# Mutations in an antibody Fv directed at a molybdopterin synthase sulfur carrier subunit

The target was the sulfur carrier subunit of molybdopterin synthase from a Schekmanbacteria bacterium. Its binding site comprised a hydrophobic patch of β-strand and the neighbouring loops. All structures and outcomes described here were computed, and none was measured.

Target sequence: MTLKILYFAAIREKLGKKSEEITAREGETVGDLMKRLSEKYEIVAQMEKTLMVAVNKEYRDNSYLLKDGDEVALIPPVSGGQ

Starting Fv: VH: QVQLVQSGAEVKKPGSSVKVSCKASGGTFGNFIISWVRQAPGQGLEWMGWINLTLGVRNYAQKFQGRVIITADESSNTAYMELNSLKSEDTAVYYCAKNMNNFGSDDDPSDFGVLDIWGQGTMVTVSS VL: DIVLTQTPLSLPVSLGDQASISCRSSQSNLYSDGDNSLHWYLQKPGQSPKLLIYKTSNRYSGVPDRFSGSGSGTDFTLKISRVEAEDLGVYFCSQSYGFRYTTFGAGTKLELK

The two are predicted to dock like this:
């Protein structure tokens, strides 16, 4: 299945891209996807515990099952340490 | 100054739905995070969910997941909370409230839910 | 998940008394250092709640300095140094846990003896 990943704020800036299409296995959860993205991008790994993940504009936790065509937004908090 | 003005009281039958409006004045509505909180008579406060207007992202308390719909209309500066399949225990005053900080203002997430501006409340009575 | 326990549930006072209200969280807030995790609201009779103290000890704009908040980890306190008639009502503590949810204590009614 194909997912569209949206990057915001510090993640967008660090990666130099606003979005990415990713192929995913059937039955992959938000948690599984976040693990793969953390392995691929250090900035995602550093922020994993504080990121808000929204699927199709609704907050979802790690157990949420992803579907083909899902739009997954990675939304960091504004840095409290700035 | 930001003000939130809610729609008037409603009396509903069990099984029906209610949609409460919350109109903002002052500030920049598109940057708001609007929460909905209810209070049954003589009881405490219960958080229902929020909408982040900058991103159009919503979150619902697990208790209300599947029954509550939080929306907004930026052209009228109005947020809405719709509660479906009403029961007598849904009788409460329903408040909208604005998060003190806008989207992305601090990396300490505890700021996210601080509610500084509250609407006047909307009484919803569910009786047969 | 996280439960906020307020004590006492009713606090009878005379005007001019010092008052103290406790809020205990069932666990520390994982998103912050714990010292910035708790907020206080006052609801006067017939009114909406109003923000009093945010992030444990910060007084919101217009809140008199007779109100002070303190605490860390799981134990938090709101103090009123000299109770005035306008301070009567129900006090709620609250925590927010990232973007996931917000919880409230059951409330403490500050009322005249």
């Amino acid at each position: 299945m194909t997912l569209k990943i949206l990057y915001f704020a510090a993640i967008r800036e660090k990666l130099g891209k606003k979005s990415e299409e990713i192929t995913a296995r059937e039955g992959e959860t938000v948690g599984d996807l976040m693990k793969r993205l953390s392995e691929k991008y250090e900035i995602v790994a550093q922020m994993e515990k504080t990121l808000m993940v929204a699927v199709n504009k609704e907050y979802r936790d790690n157990s949420y099952l992803l579907k083909d065509g899902d739009e997954v937004a990675l939304i960091p908090p504004v840095s409290g340490g700035q | 100054q930001v003000q939130l003005v809610q729609s008037g009281a409603e009396v509903k039958k069990p099984g029906s739905s209610v949609k409460v409006s919350c109109k903002a004045s002052g500030g920049t509505f598109g940057n708001f995070i609007i929460s909905w909180v209810r209070q049954a008579p003589g009881q405490g406060l219960e958080w229902m969910g929020w909408i982040n207007l900058t991103l159009g992202v919503r979150n619902y308390a697990q208790k209300f997941q599947g029954r509550v719909i939080i929306t907004a209309d930026e052209s009228s500066n109005t947020a809405y909370m719709e509660l479906n399949s009403l029961k007598s225990e849904d009788t409460a005053v329903y408040y909208c409230a604005k998060n003190m900080n806008n989207f992305g203002s601090d990396d300490d997430p505890s700021d996210f839910g601080v509610l500084d501006i509250w609407g006047q409340g909307t009484m919803v009575t569910v009786s047969s | 998940d996280i439960v906020l326990t307020q004590t006492p549930l009713s606090l009878p006072v005379s005007l001019g008394d010092q008052a103290s209200i406790s809020c205990r969280s069932s666990q520390s807030n994982l998103y912050s250092d714990g010292d910035n995790s708790l907020h206080w609201y006052l609801q006067k009779p017939g009114q909406s709640p109003k923000l009093l103290i945010y992030k444990t000890s910060n007084r919101y704009s217009g809140v008199p300095d007779r109100f002070s908040g303190s605490g860390s980890g799981t134990d938090f306190t709101l103090k009123i140094s000299r109770v005035e008639a306008e301070d009567l009502g129900v006090y709620f503590c609250s925590q927010s846990y990232g973007f996931r949810y917000t919880t409230f204590g059951a409330g403490t009614k500050l009322e005249l003896k």

Residues were numbered sequentially along each chain, without an antibody numbering scheme. In the starting model, VH W50, L55 and V57 of CDR-H2 covered target F8, M52, A54 and I75, while VH R58 paired backbone to backbone with target K57 and Y59. CDR-H3 reached target I75 and P77, and CDR-L3 met target M52 and Y59. Each mutant was made from, and compared with, the best design so far, termed the reference.

## 1. VH V57->I/S105->V

Carrying VH V57->I/S105->V, the binder was predicted to attach less firmly. VH V57 had rested against target M52, A54, K57 and E58, whereas VH S105 in CDR-H3 had no persistent partner. The mutant could not be placed reliably, so contacts offered no explanation.

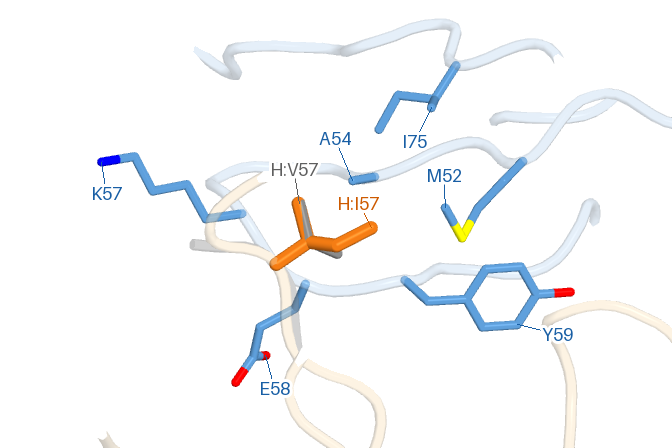
VH V57->I near target M52, A54 and K57, with the old side chain gray, the new one orange and target residues blue. In every panel, a dashed line is a polar contact in that particular model; only those that persist from model to model count as bonds in the text.

## 2. VH V57->I/R58->T

When introduced into the starting binder, VH V57->I/R58->T was predicted to impair binding. Threonine could in principle have kept the backbone bonds of VH R58 to target K57 and Y59, but the binding geometry was again uncertain. Both mutants shared VH I57, although neither isolated it.

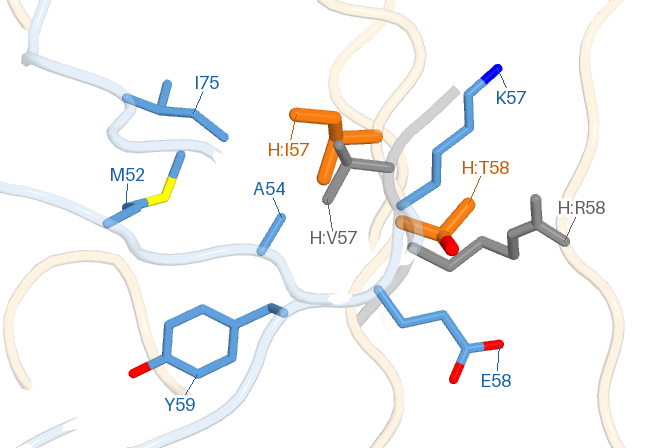
VH V57->I/R58->T beside target K57, E58 and Y59.

## 3. VH N52->L/M100->L

The VH N52->L/M100->L mutant, modelled with the target, was seemingly a much stronger binder and became the reference. Neither position, in CDR-H2 and CDR-H3 respectively, held a consistent contact before or after. VH L55 even lost target F8, and VH V57 lost target M52. The contacts did not explain the gain, though the leucines may have helped shape the loops.

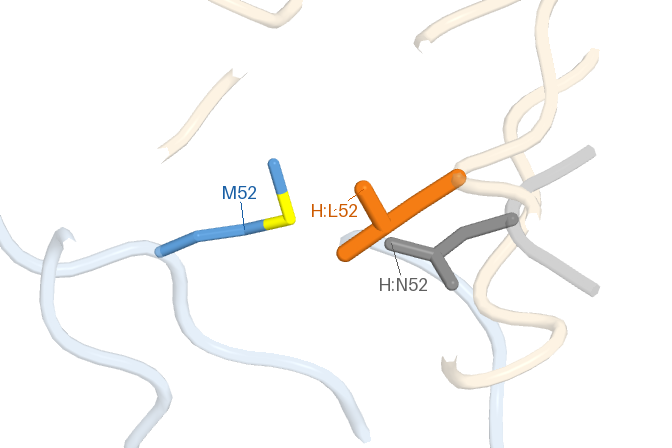
VH N52->L with target M52.

## 4. VH D108->S/P109->L

With VH D108->S/P109->L, the binder was expected to attach far more firmly, and both mutations were retained. These CDR-H3 positions had lacked stable contacts; now VH L109 lay against target T50 and VH S108 brushed it. Target T50 also gained a backbone hydrogen bond from VH D106 and contact with VL F99, while VH F112 reached target M52. Removing a charge and a rigid proline may together have let the loop settle there.

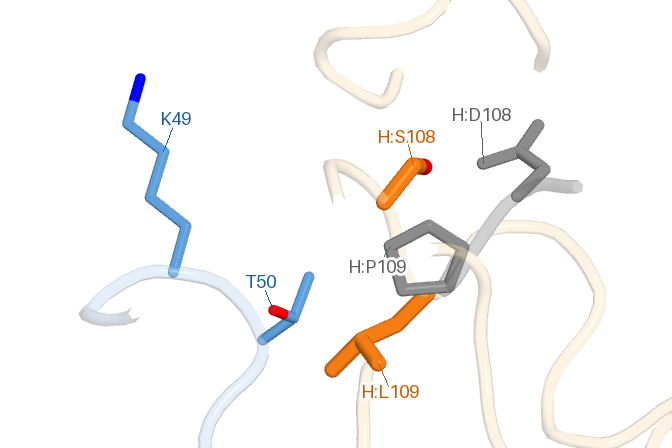
VH D108->S/P109->L beside target K49 and T50.

## 5. VH T28->V/L55->A

Introducing VH T28->V/L55->A severely impaired predicted binding. VH position 28 in CDR-H1 stayed out of contact. VH L55, by now against both target F8 and I75 again, gave way to an alanine that only grazed target K57 and I75. VH D106 and VL F99 also released target T50. Lost hydrophobic coverage was the likelier cause, though the mutations were not separated.

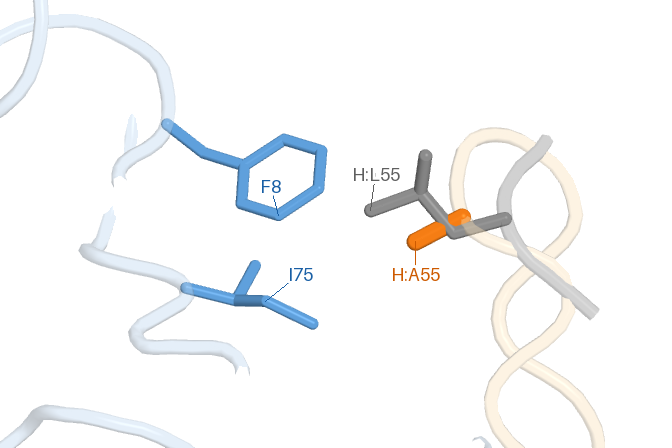
VH L55->A with target F8 and I75.

## 6. VH V57->P

The modelled VH V57->P mutant appeared to be a much weaker binder. Valine had touched target A54 and K57; proline met target M52, A54 and I75, and VH D106 and VL F99 lost target T50. Proline restricts the backbone and may have strained the segment where VH R58 paired with the target.

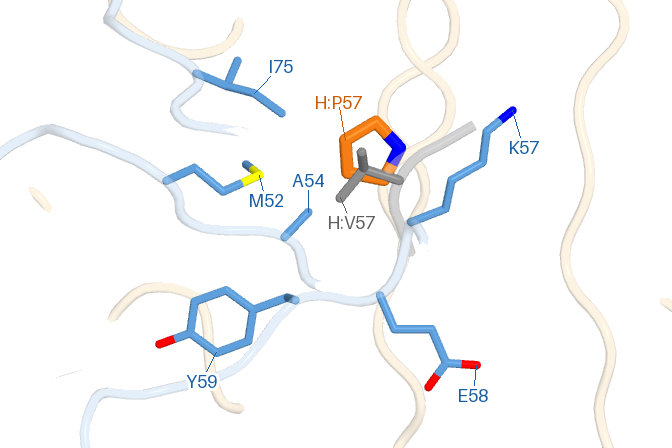
VH V57->P among target M52, A54, K57 and I75.

## 7. VH N31->L/N59->Y

Carrying VH N31->L/N59->Y, the binder was predicted to hold far less firmly. In CDR-H1, leucine lost the contact that VH N31 had made with target V78. In CDR-H2, tyrosine still met target Y59, but VH V57 left target K57, and VH D106 and VL F99 left target T50. The larger ring may have displaced its neighbours, although either mutation could have been responsible.

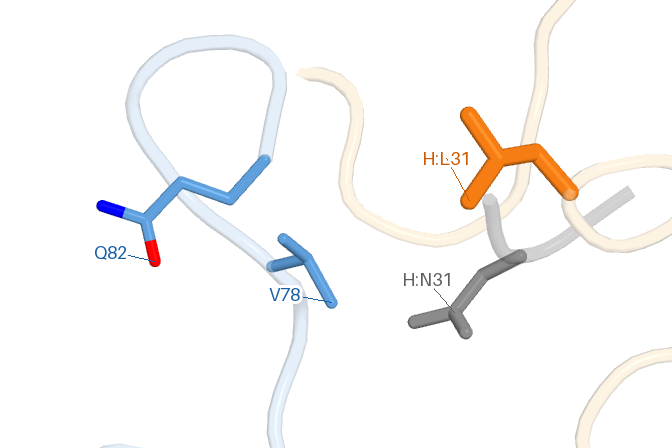
VH N31->L near target V78 and Q82.

## 8. VH L52->F/S108->G

In this binder, VH L52->F/S108->G was computed to impair binding. Phenylalanine gained only a glancing contact with target I75, while glycine gave up the serine's light touch on target T50. VH D106 and VL F99 also lost that threonine. Added bulk in CDR-H2 or added flexibility in CDR-H3 might have been the cause.

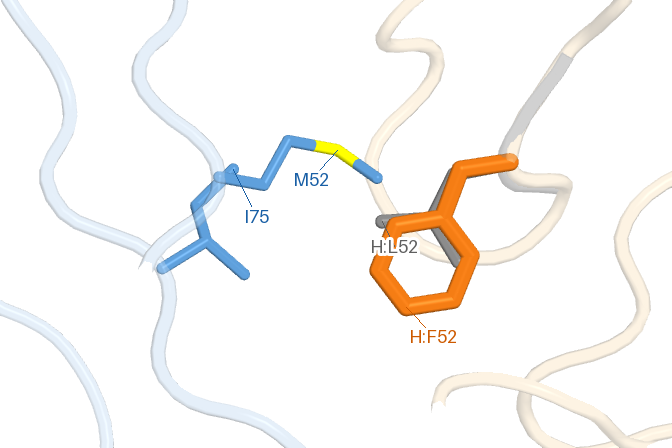
VH L52->F near target M52 and I75.

## 9. VH F103->S/L109->N

The VH F103->S/L109->N mutant seemed a weaker binder in the model. VH F103 in CDR-H3 had covered target M52, I75, P76 and P77, and VH L109 had met target T50. Neither polar replacement kept a lasting contact, and the binder shifted, suggesting that this surface preferred nonpolar partners at one or both positions.

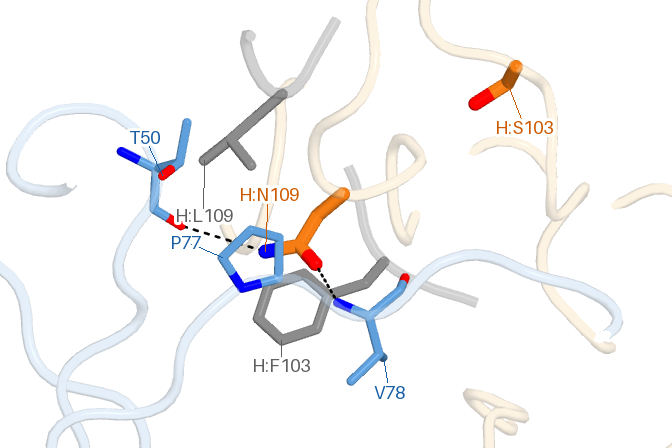
VH F103->S/L109->N near target T50, P77 and V78, with the old binder laid onto the new pose.

## 10. VH F103->M

Carrying VH F103->M alone, the binder was predicted to attach more firmly, and this mutant became the reference. Methionine kept target M52, I75 and P77 while relinquishing P76. Its flexible, nonpolar chain perhaps fitted this uneven surface better than a rigid ring.

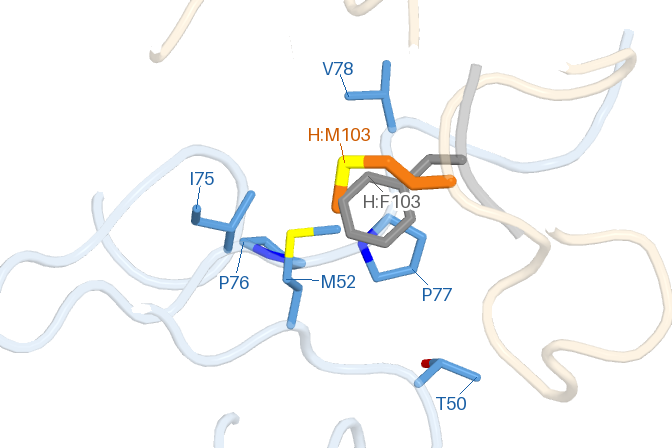
VH F103->M among target M52, I75, P76 and P77.

## 11. VH N59->I/G104->R

Once introduced, VH N59->I/G104->R greatly impaired predicted binding. Isoleucine still touched target Y59, while arginine reached target G81, where glycine had skimmed target P77. VH M103 gained backbone pairing with target V78 but left I75, and VH D106 lost its bond to target T50. CDR-H3 may have been drawn off the hydrophobic patch, though this was also a second loss involving VH N59.

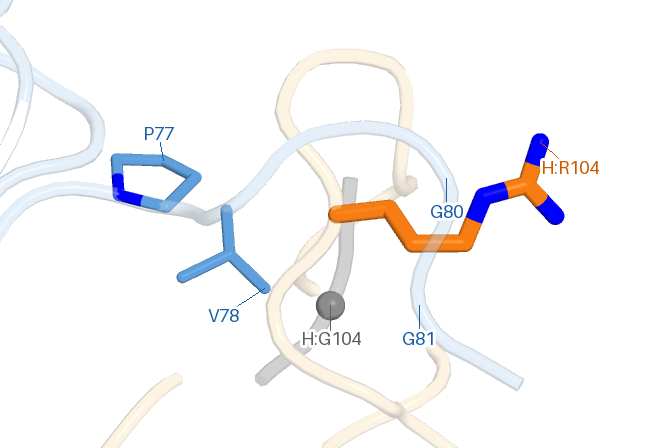
VH G104->R near target P77, V78 and G81, with the old binder laid onto the new pose.

## 12. VH V57->F

Modelled in the complex, the VH V57->F mutant was apparently a far weaker binder. The ring kept target A54 and K57 and added F8, A73 and I75. However, VH L55 lost target I75, VH R58 lost a hydrogen bond to the target K57 backbone, and VH D106 lost its bond to target T50. The extra contacts probably came from crowding out neighbours.

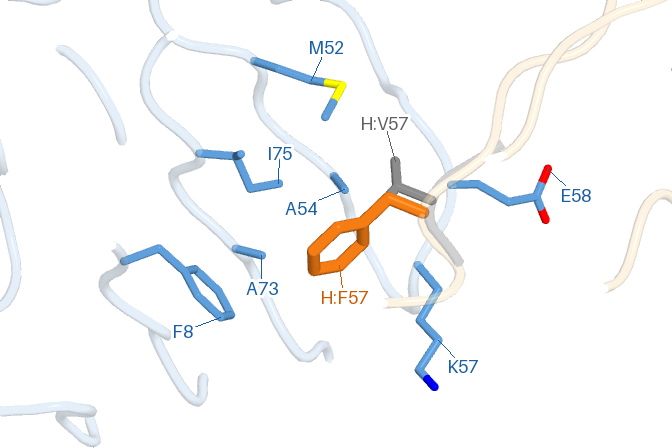
VH V57->F among target F8, A54, A73 and I75.

## 13. VH L55->D

With VH L55->D, the binder was expected to attach much less firmly. Aspartate exchanged contact with target F8 and I75 for a backbone hydrogen bond to target K57. VH M103 lost target I75, and the bonds from VH Q65 to target E58 and VH D106 to target T50 disappeared. Like alanine, aspartate presumably could not cover the hydrophobic patch.

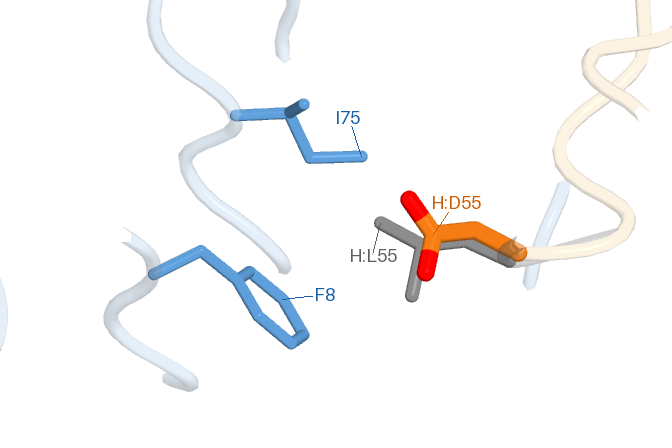
VH L55->D with target F8 and I75.

## 14. VH R58->K/M103->V

When introduced, VH R58->K/M103->V had essentially no effect on predicted binding, and the reference was kept. Lysine preserved the backbone pairing with target K57 and Y59 but not arginine's other contacts with K57. Valine only skimmed target P76, P77 and V78, while VH V57 reached target I75, perhaps compensating. The VH Q65 and D106 hydrogen bonds were lost, so neither appeared indispensable.

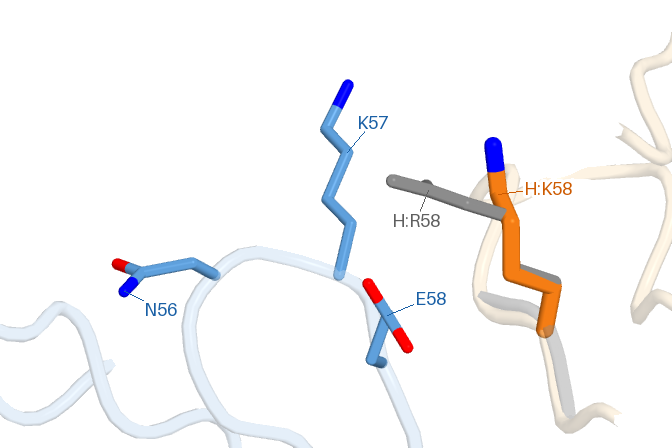
VH R58->K beside target N56, K57 and E58.

## 15. VH V57->I/VL F99->Y

The modelled VH V57->I/VL F99->Y mutant was seemingly no different as a binder and was not adopted. Isoleucine added target I75 to A54 and K57. In CDR-L3, tyrosine kept target L51, M52 and Y59, and hydrogen-bonded to the backbone of T50, against which phenylalanine had rested. Isoleucine was therefore tolerable in this setting, despite the losses in mutants 1 and 2.

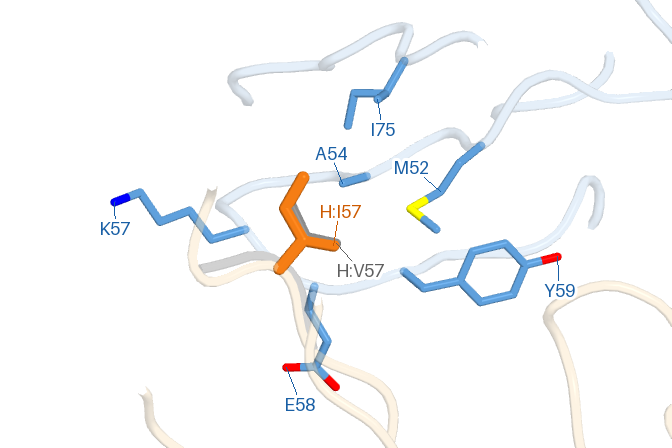
VH V57->I among target A54, K57 and I75.

## 16. VH S105->T

Carrying VH S105->T, the binder was predicted to attach about as firmly, leaving the reference unchanged. Both residues only brushed target T50 and P77, so the added methyl group probably had little to bury. VH R58 lost a hydrogen bond to the target K57 backbone without evident cost.

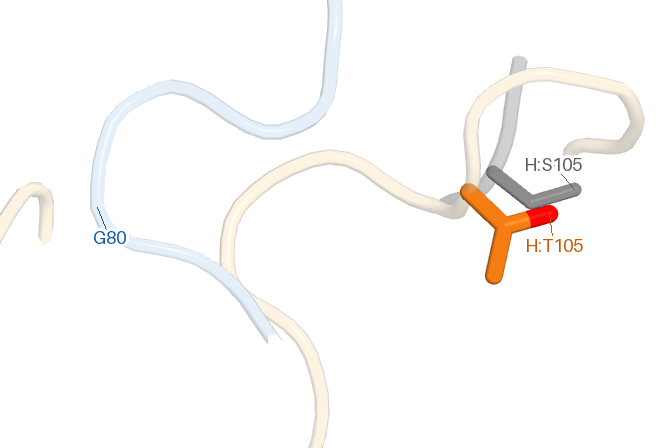
VH S105->T with target G80.

## The final design and the requirements of the site

The best design was mutant 10, which combined VH N52->L/M100->L/F103->M/D108->S/P109->L. Its interface was modelled with confidence, and its predicted binding was far better than that of the starting Fv.

Final Fv: VH: QVQLVQSGAEVKKPGSSVKVSCKASGGTFGNFIISWVRQAPGQGLEWMGWILLTLGVRNYAQKFQGRVIITADESSNTAYMELNSLKSEDTAVYYCAKNLNNMGSDDSLSDFGVLDIWGQGTMVTVSS VL: DIVLTQTPLSLPVSLGDQASISCRSSQSNLYSDGDNSLHWYLQKPGQSPKLLIYKTSNRYSGVPDRFSGSGSGTDFTLKISRVEAEDLGVYFCSQSYGFRYTTFGAGTKLELK

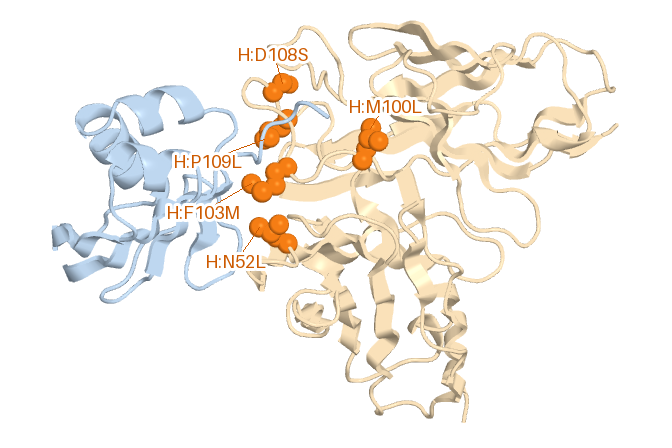
The final complex, with the target pale blue, the binder pale orange and side chains differing from the start as orange spheres.

The predictions favored nonpolar side chains of moderate size over target F8, M52, A54 and I75: leucine at VH 55, valine or possibly isoleucine at VH 57, and methionine at VH 103. They also favored two pairs whose members were never credited separately, VH L52/L100 and VH S108/L109, the latter facing target T50. Around these, VH W50 and VL F99 supplied rings against target M52 and Y59, VH R58 supplied backbone pairing that lysine also maintained, and VL R100 formed a salt bridge with target D61.

The predictions disfavored aspartate at VH 55 and proline or phenylalanine at VH 57. Less certainly, because the mutations came in pairs, they disfavored alanine at VH 55, larger hydrophobic residues at VH 59, arginine at VH 104, and polar residues at VH 103 and 109. Overall, they favored side chains that covered the hydrophobic patch without displacing their neighbours.